Side chains at the interface of a minibinder and ribosomal protein bL12

A phenylalanine at the end of a helix offers a binder two things: a ring to lean against and a backbone to hydrogen bond with. Ours belongs to the large ribosomal subunit protein bL12 from Mycoplasmatota, and it sits between a hydrophobic helical surface and a stretch rich in alanine.

Here is the target: MAKLTKQAFVEALKEMSLLEIKELVDGLKEEFGIDPSAVAVAAGPAAAAEVEEKTEFNVVLKSFGDKKIEVIKVTREVTGLGLVEAKKLVETADAVIKENAKKDEAEALKAKFEAAGAVVEIV

And here is the starting minibinder, 89 residues long: SDYERRVRIYALLITLAAIMYILFKRIIEERYKRGEPMTKKEFEEMLEDFEEIMSVIAQVGKKHGGGISEDRIVKKFSERLKEDYKKYQ

The two are predicted to dock like this:
Amino acid sequence: MAKLTKQAFVEALKEMSLLEIKELVDGLKEEFGIDPSAVAVAAGPAAAAEVEEKTEFNVVLKSFGDKKIEVIKVTREVTGLGLVEAKKLVETADAVIKENAKKDEAEALKAKFEAAGAVVEIV
Amino acid sequence: SDYERRVRIYALLITLAAIMYILFKRIIEERYKRGEPMTKKEFEEMLEDFEEIMSVIAQVGKKHGGGISEDRIVKKFSERLKEDYKKYQ
């Protein structure tokens, strides 16, 4: 029987569909009598809490509220846009202020805009 | 849902990583049981291959939308395998 090299194995993994990977996992568990569940839980992040995460968030301006000028000022600080562009963005429905922000960054941005009177959603 | 799909992908790839770890651990255990424990050089060579496999598993997870941290998976499993190497001397 031909011996499988590490290189051939990793190249195959890169090309496999999820179904093929599932079949590989199931086959390995059966062939070698492996129950990986305890190891998978201990070594991987807790699947639900951490793994999932959505690691990137979009910060969406829903409303500039009662203090439009203050919201425009914050928008300029955050985006680096000029006054005209920032005003236009603030007046845009569901304007995306930041794409692909980390959670803590998105929360900080939300807090900053809310202090200026805006309604912000992290999505 | 997309959240549930991503969780399942993540779980699948972490399970594969765990299986690979168990198989590599068995190599260390078998050498010890035969009275031929792995030399440091042999282990370091095996560890390089193991870490590459873990890295590729993370890359494949990302490709399919699972969001697996390459640094975390490589570090976590490599630390476990190093502990096993020390134990089976």

Every structure and outcome we discuss is computed, with effects judged by comparing predicted interfaces, and nothing is measured. The binder's first helix runs along the hydrophobic surface, its second meets the target's N-terminal region, and its third lies by the alanines. Each round edits the best design so far, the incumbent.

We begin with R26->V/V60->W. Binder R26, in the first helix, hydrogen bonds to the backbone of that phenylalanine, target F32, while V60, in the second, rests on target L13. Given these edits, the variant is expected to fall short of the incumbent in binding. No reliable pose emerges. A lost hydrogen bond or a crowded tryptophan could each be responsible.

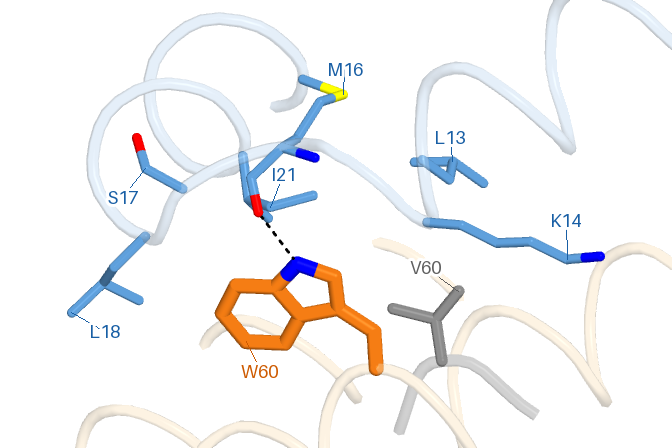
Binder V60->W near target L13, K14 and L18, with the old side chain gray, the new one orange and the target's residues blue. In every panel, a dashed line is a polar contact in that particular model; only those that persist from model to model count as bonds in the text.

Round two is Y3->E. This first-helix tyrosine bonds to the backbone of target A48 and touches target E52. The edit leaves the predicted association about where it was, and the incumbent stays. The glutamate finds no lasting partner, which suggests that the tyrosine's contacts are dispensable.

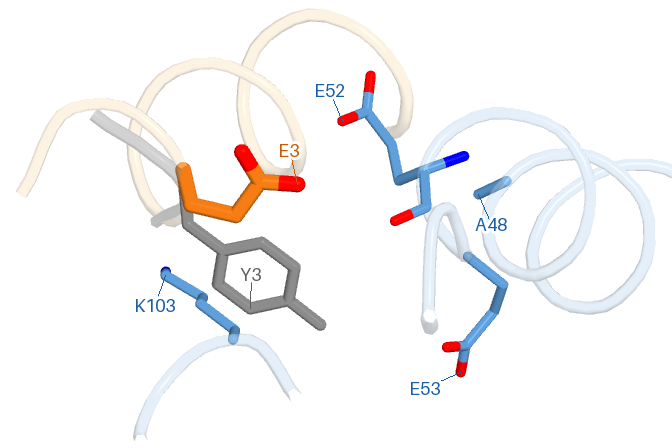
Binder Y3->E beside target A48, E52 and E53.

Next comes R6->Y/L12->W/V56->W. Binder R6 bonds to the backbone of target E52, L12 nestles against target I21, K22 and V25, and V56 meets target V10, L13 and K14. Predicted affinity is far lower than the incumbent's. The binder cannot be placed with confidence. Tryptophans may overfill spaces suited to aliphatic side chains, though we cannot single out one edit.

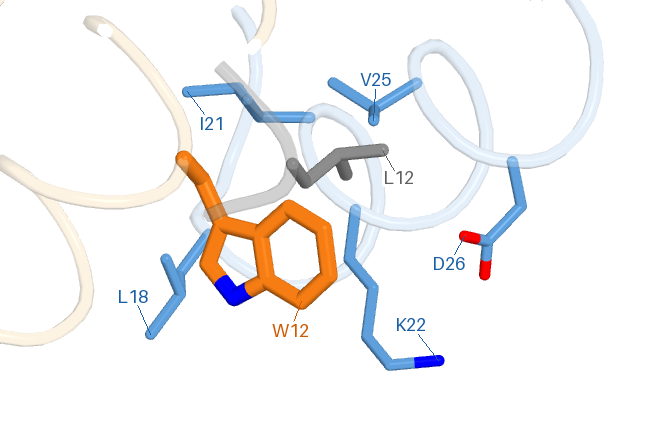
Binder L12->W among target I21, K22 and V25.

Round four makes K76->F in the third helix, where the lysine touches target A43. This variant is the stronger predicted binder, and it becomes the incumbent. The ring lies across target A42, A43 and A46, whose methyl groups plausibly suit it better than they suit a charged chain. Elsewhere, binder Y10 trades target V51 for G44, and binder S69 picks up target A47 and A49.

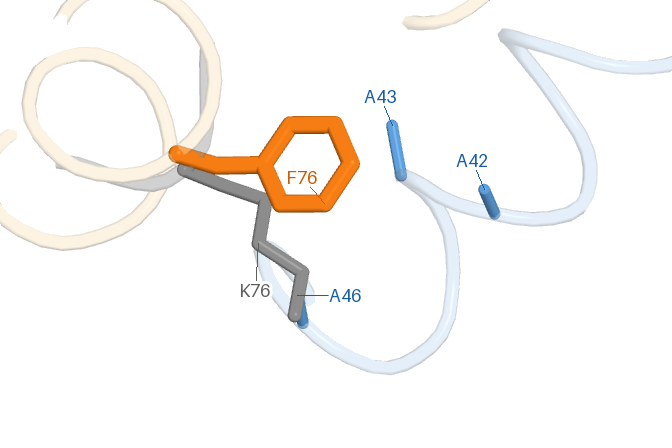
Binder K76->F with target A42, A43 and A46.

Now consider S69->D. This loop serine pairs its backbone with that of target A47 and touches target A49. With aspartate, the variant is expected to roughly equal the incumbent in binding, so serine stays. The same contacts persist, as we might expect when a hydrogen bond needs only main-chain atoms.

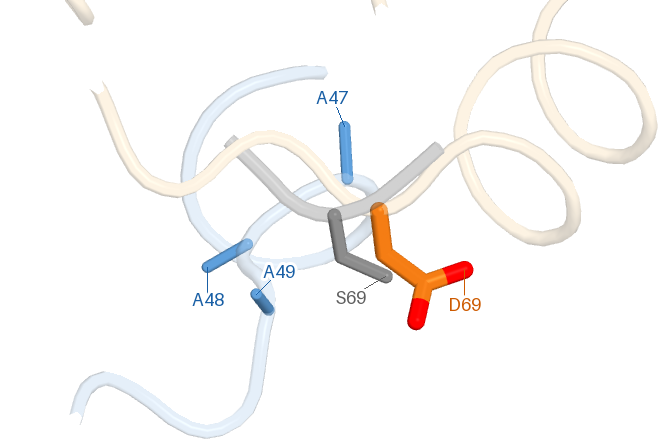
Binder S69->D alongside target A47, A48 and A49.

Round six is R72->K, in the third helix. The arginine lies against target A46 and A47 and bonds to the backbone of target A48. The modelled association hardly changes, and we keep arginine. Lysine reproduces those contacts, probably because it too is a long chain tipped with a hydrogen bond donor.

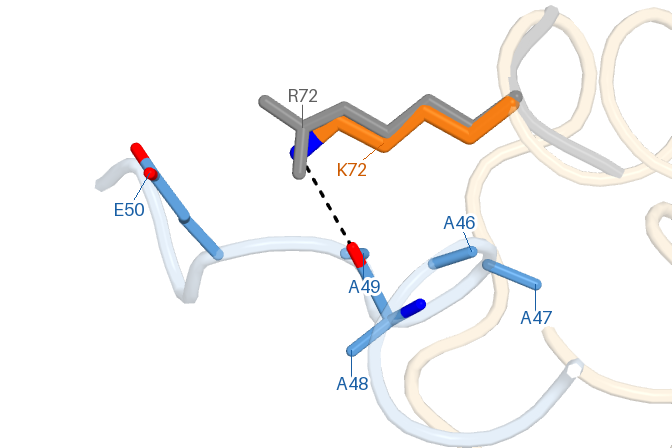
Binder R72->K beside target A46, A47, A48 and E50.

Round seven makes the same swap in the first helix, R31->K, at a residue with no persistent target contact. Predicted affinity is similar, and the incumbent holds. The lysine is also out of reach of the target, and the charge is conserved.

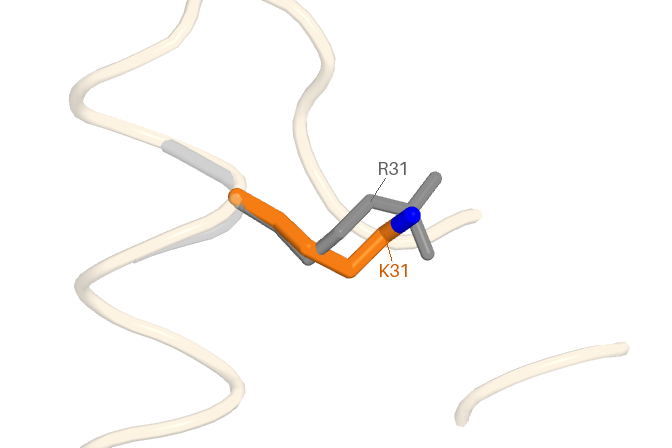
Binder R31->K, with no target residue near enough to draw.

In round eight, L13->P replaces a first-helix leucine that only grazes target L18. The variant is the weaker predicted binder. Proline makes no stable contact. Binder H64 gains target M16 and S17, but binder Y10 and S69 stop nestling against target G44 and A49. Since proline lacks the amide hydrogen a helix needs, the likely cost is distortion of the main binding helix.

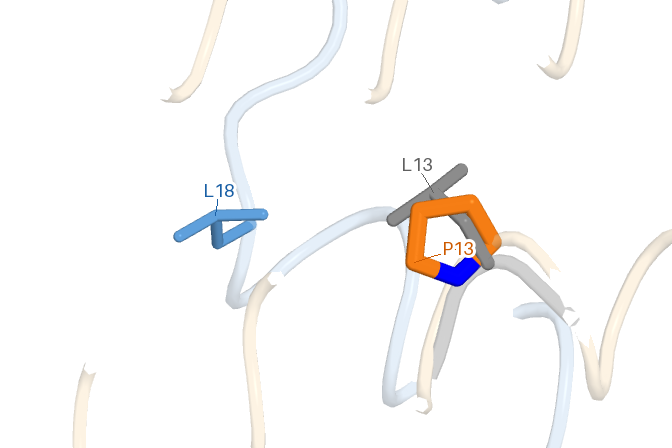
Binder L13->P near target L18.

Round nine tries Y10->I in the same helix. The tyrosine bonds to the backbone of target G44 and A48 and also lies against A47. We expect this variant to bind about as well as the incumbent, which stays. Isoleucine touches target V51 instead, and binder I14 reaches target A47, so rearranged contacts may offset the lost hydrogen bonds.

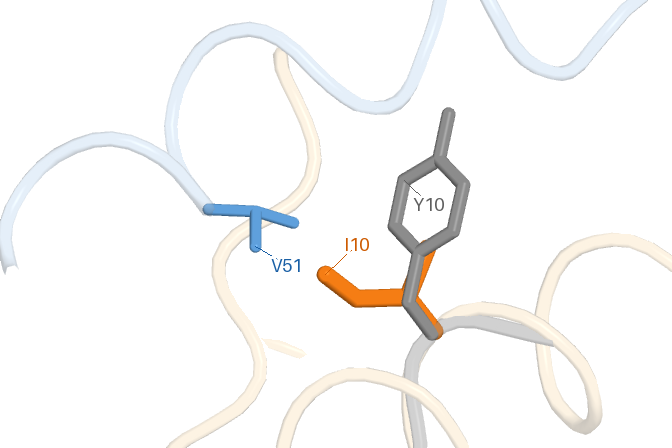
Binder Y10->I near target V51, with the old binder overlaid on the new pose.

Then we have I68->K/F77->S. Binder I68, in a loop, just brushes target A47, while F77, in the third helix, covers target V39 and A43. Relative to the incumbent, the pair weakens the predicted association. Neither new residue holds on to the target, and binder Y10 loses its hydrogen bonds to it. Removing the ring seems the likelier cause, although it is not tested alone.

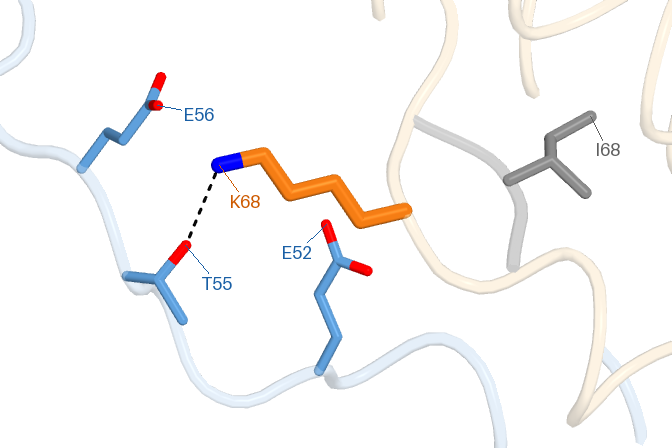
Binder I68->K near target E52, T55 and E56, with the old binder overlaid on the new pose.

Round eleven is I22->K/V56->L. Binder I22, in the first helix, sits among target I34, P36 and V39, and V56, in the second, faces target V10, L13 and K14. Computed affinity is far lower, and there is no trustworthy pose to inspect. Burying a charge in a nonpolar patch would be costly, but both variants that enlarge V56 fare badly, so crowding may contribute.

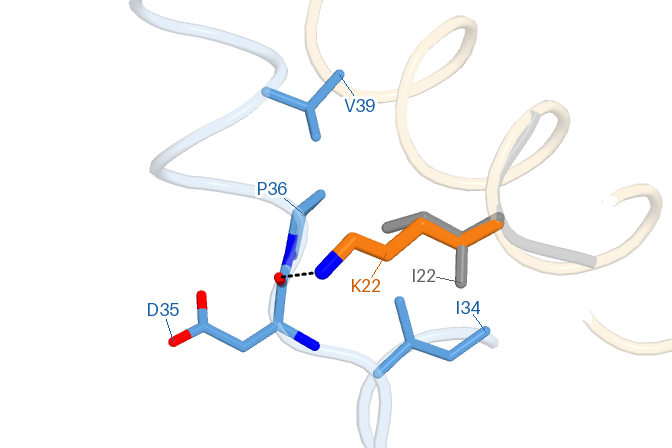
Binder I22->K among target I34, P36 and V39.

Round twelve brings A18->Y/Q59->E. The first-helix alanine tucks against target V39 and A40, and the second-helix glutamine skims target K14. This variant is predicted to be much the weaker binder. The tyrosine meets target I34 and V39 and the whole pose shifts, while the glutamate still only skims K14. The ring probably needs more room than the alanine's niche offers.

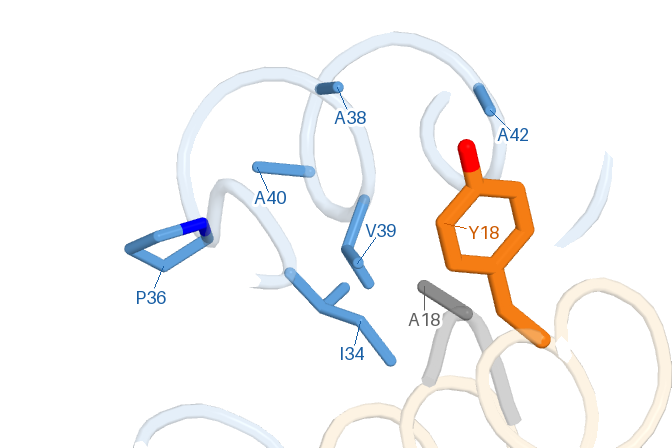
Binder A18->Y with target I34, V39 and A40.

Next is R6->K/A18->P/F76->E. In the incumbent, binder R6 has no settled contact, A18 adjoins target V39 and A40, and F76 spans target A42, A43 and A46. Given these edits, binding is expected to fall far short of the incumbent's. The pose is too uncertain to read. Proline could bend the first helix, and glutamate would put a charge against methyl groups.

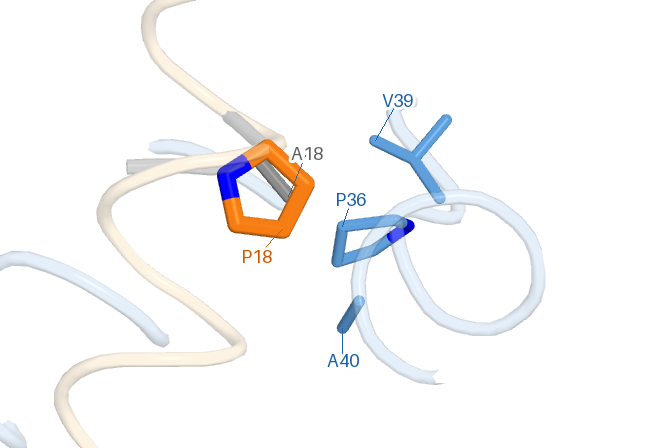
Binder A18->P near target P36, V39 and A40, with the variant overlaid on the earlier design's pose.

Round fourteen makes L23->Y/E52->S/I53->Y. Binder L23 touches target F32 and I34. On the second helix, binder E52 forms a salt bridge with target K6, and I53 contacts target K6 and F9. The edits greatly weaken the modelled association. Y23 keeps only F32, S52 loses the bridge, and Y53 retains the isoleucine's partners. The missing charge pair and the bulkier, more polar rings are all plausible causes.

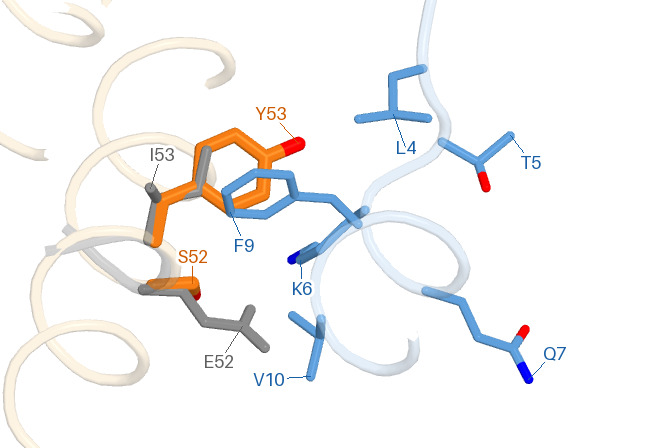
Binder I53->Y and E52->S beside target K6 and F9.

In round fifteen, I9->T/I14->V shortens first-helix residues that touch target L18 and A40, respectively. Predicted affinity is similar, so neither edit is kept. Threonine still meets L18 and valine meets A40 and A43, though binder I53 slips off target F9. These positions appear to tolerate modest trimming.

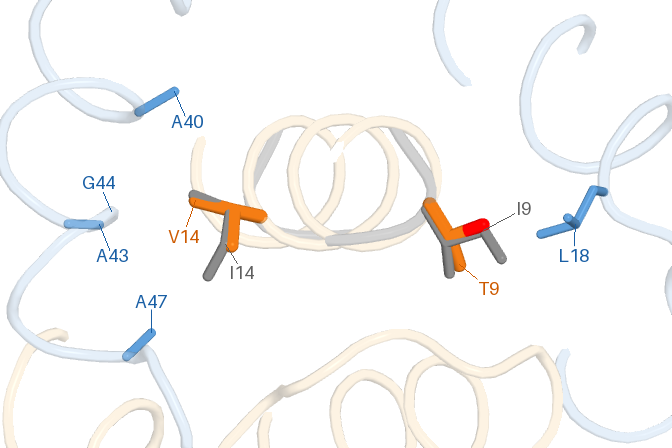
Binder I14->V and I9->T with target L18, A40 and A43.

Round sixteen is T15->E/I19->V, midway along the first helix. Binder T15 touches target P36, and I19 sits among target V25, L28, K29, I34 and P36. The variant is the stronger predicted binder and takes over as incumbent. Glutamate keeps P36, adds V25 and forms a salt bridge with K29, while valine retains all its neighbours except V25. The charge pair is an attractive explanation, but the edits arrive together and share the credit.

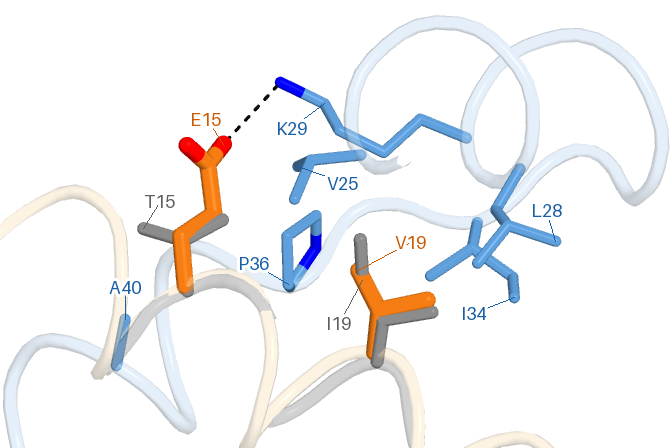
Binder I19->V and T15->E with target V25, L28, K29 and P36.

Round seventeen makes Y10->H/G67->L/I73->L. Binder Y10 bonds to the backbone of target G44 and A48, loop residue G67 pairs backbones with target A49, and third-helix I73 touches target A47. Given these edits, the variant is expected to surpass the incumbent in binding, and it is carried forward. Histidine holds on to G44 alone, and both leucines preserve the old contacts. Binder L13 gains target I21 and I14 gains target A43 and G44, while binder L12 loses target V25. The first helix may sit more snugly, but the contacts do not reveal which edit matters.

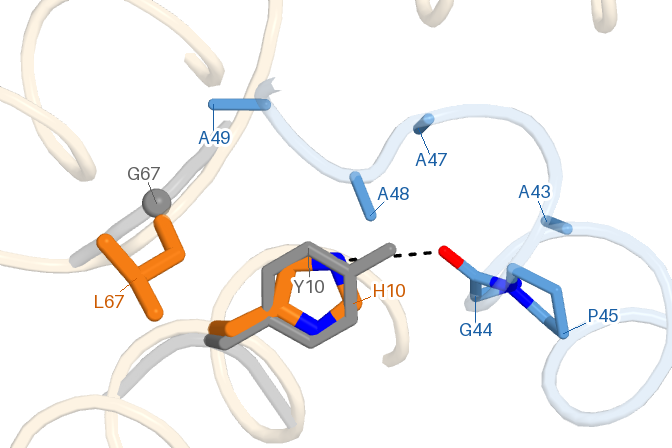
Binder Y10->H and G67->L near target G44, A48 and A49.

That variant is the best overall. It carries Y10->H/T15->E/I19->V/G67->L/I73->L/K76->F, has a confidently modelled interface, and is predicted to bind far better than the start.

Its sequence is: SDYERRVRIHALLIELAAVMYILFKRIIEERYKRGEPMTKKEFEEMLEDFEEIMSVIAQVGKKHGGLISEDRLVKFFSERLKEDYKKYQ

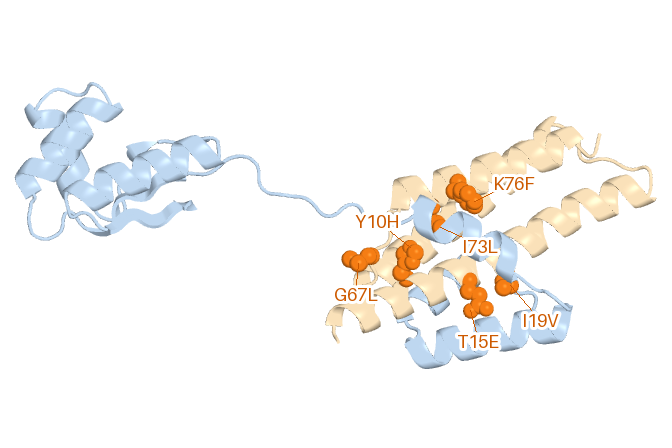
The whole final complex, with the target pale blue, the binder pale orange and side chains that differ from the start as orange spheres.

So what does this target want? The predictions favor an unbroken first helix with a nonpolar face: binder L12, V19, I22 and L23 against the target from I21 to V39, with a small residue at binder position 18. On the second helix, they favor aliphatic I53, V56 and V60 against target F9, V10 and L13. On the third, they favor aromatic F76 and F77 over target V39 and the alanines.

Around that core, the favored design pairs acids with lysines, binder E15 with target K29 and binder D49 and E52 with target K6. Binder H10, R26 and R72 and the main chain at 67 and 69 hydrogen bond to the target's backbone. Binder positions 3, 9, 10, 14, 31, 69 and 72 tolerate the substitutions tried. Although much of the evidence comes from combined edits, the predictions argue against proline in the first helix, large rings in place of snug aliphatic residues, polar or charged groups on the nonpolar patches, and giving up a salt bridge to target K6.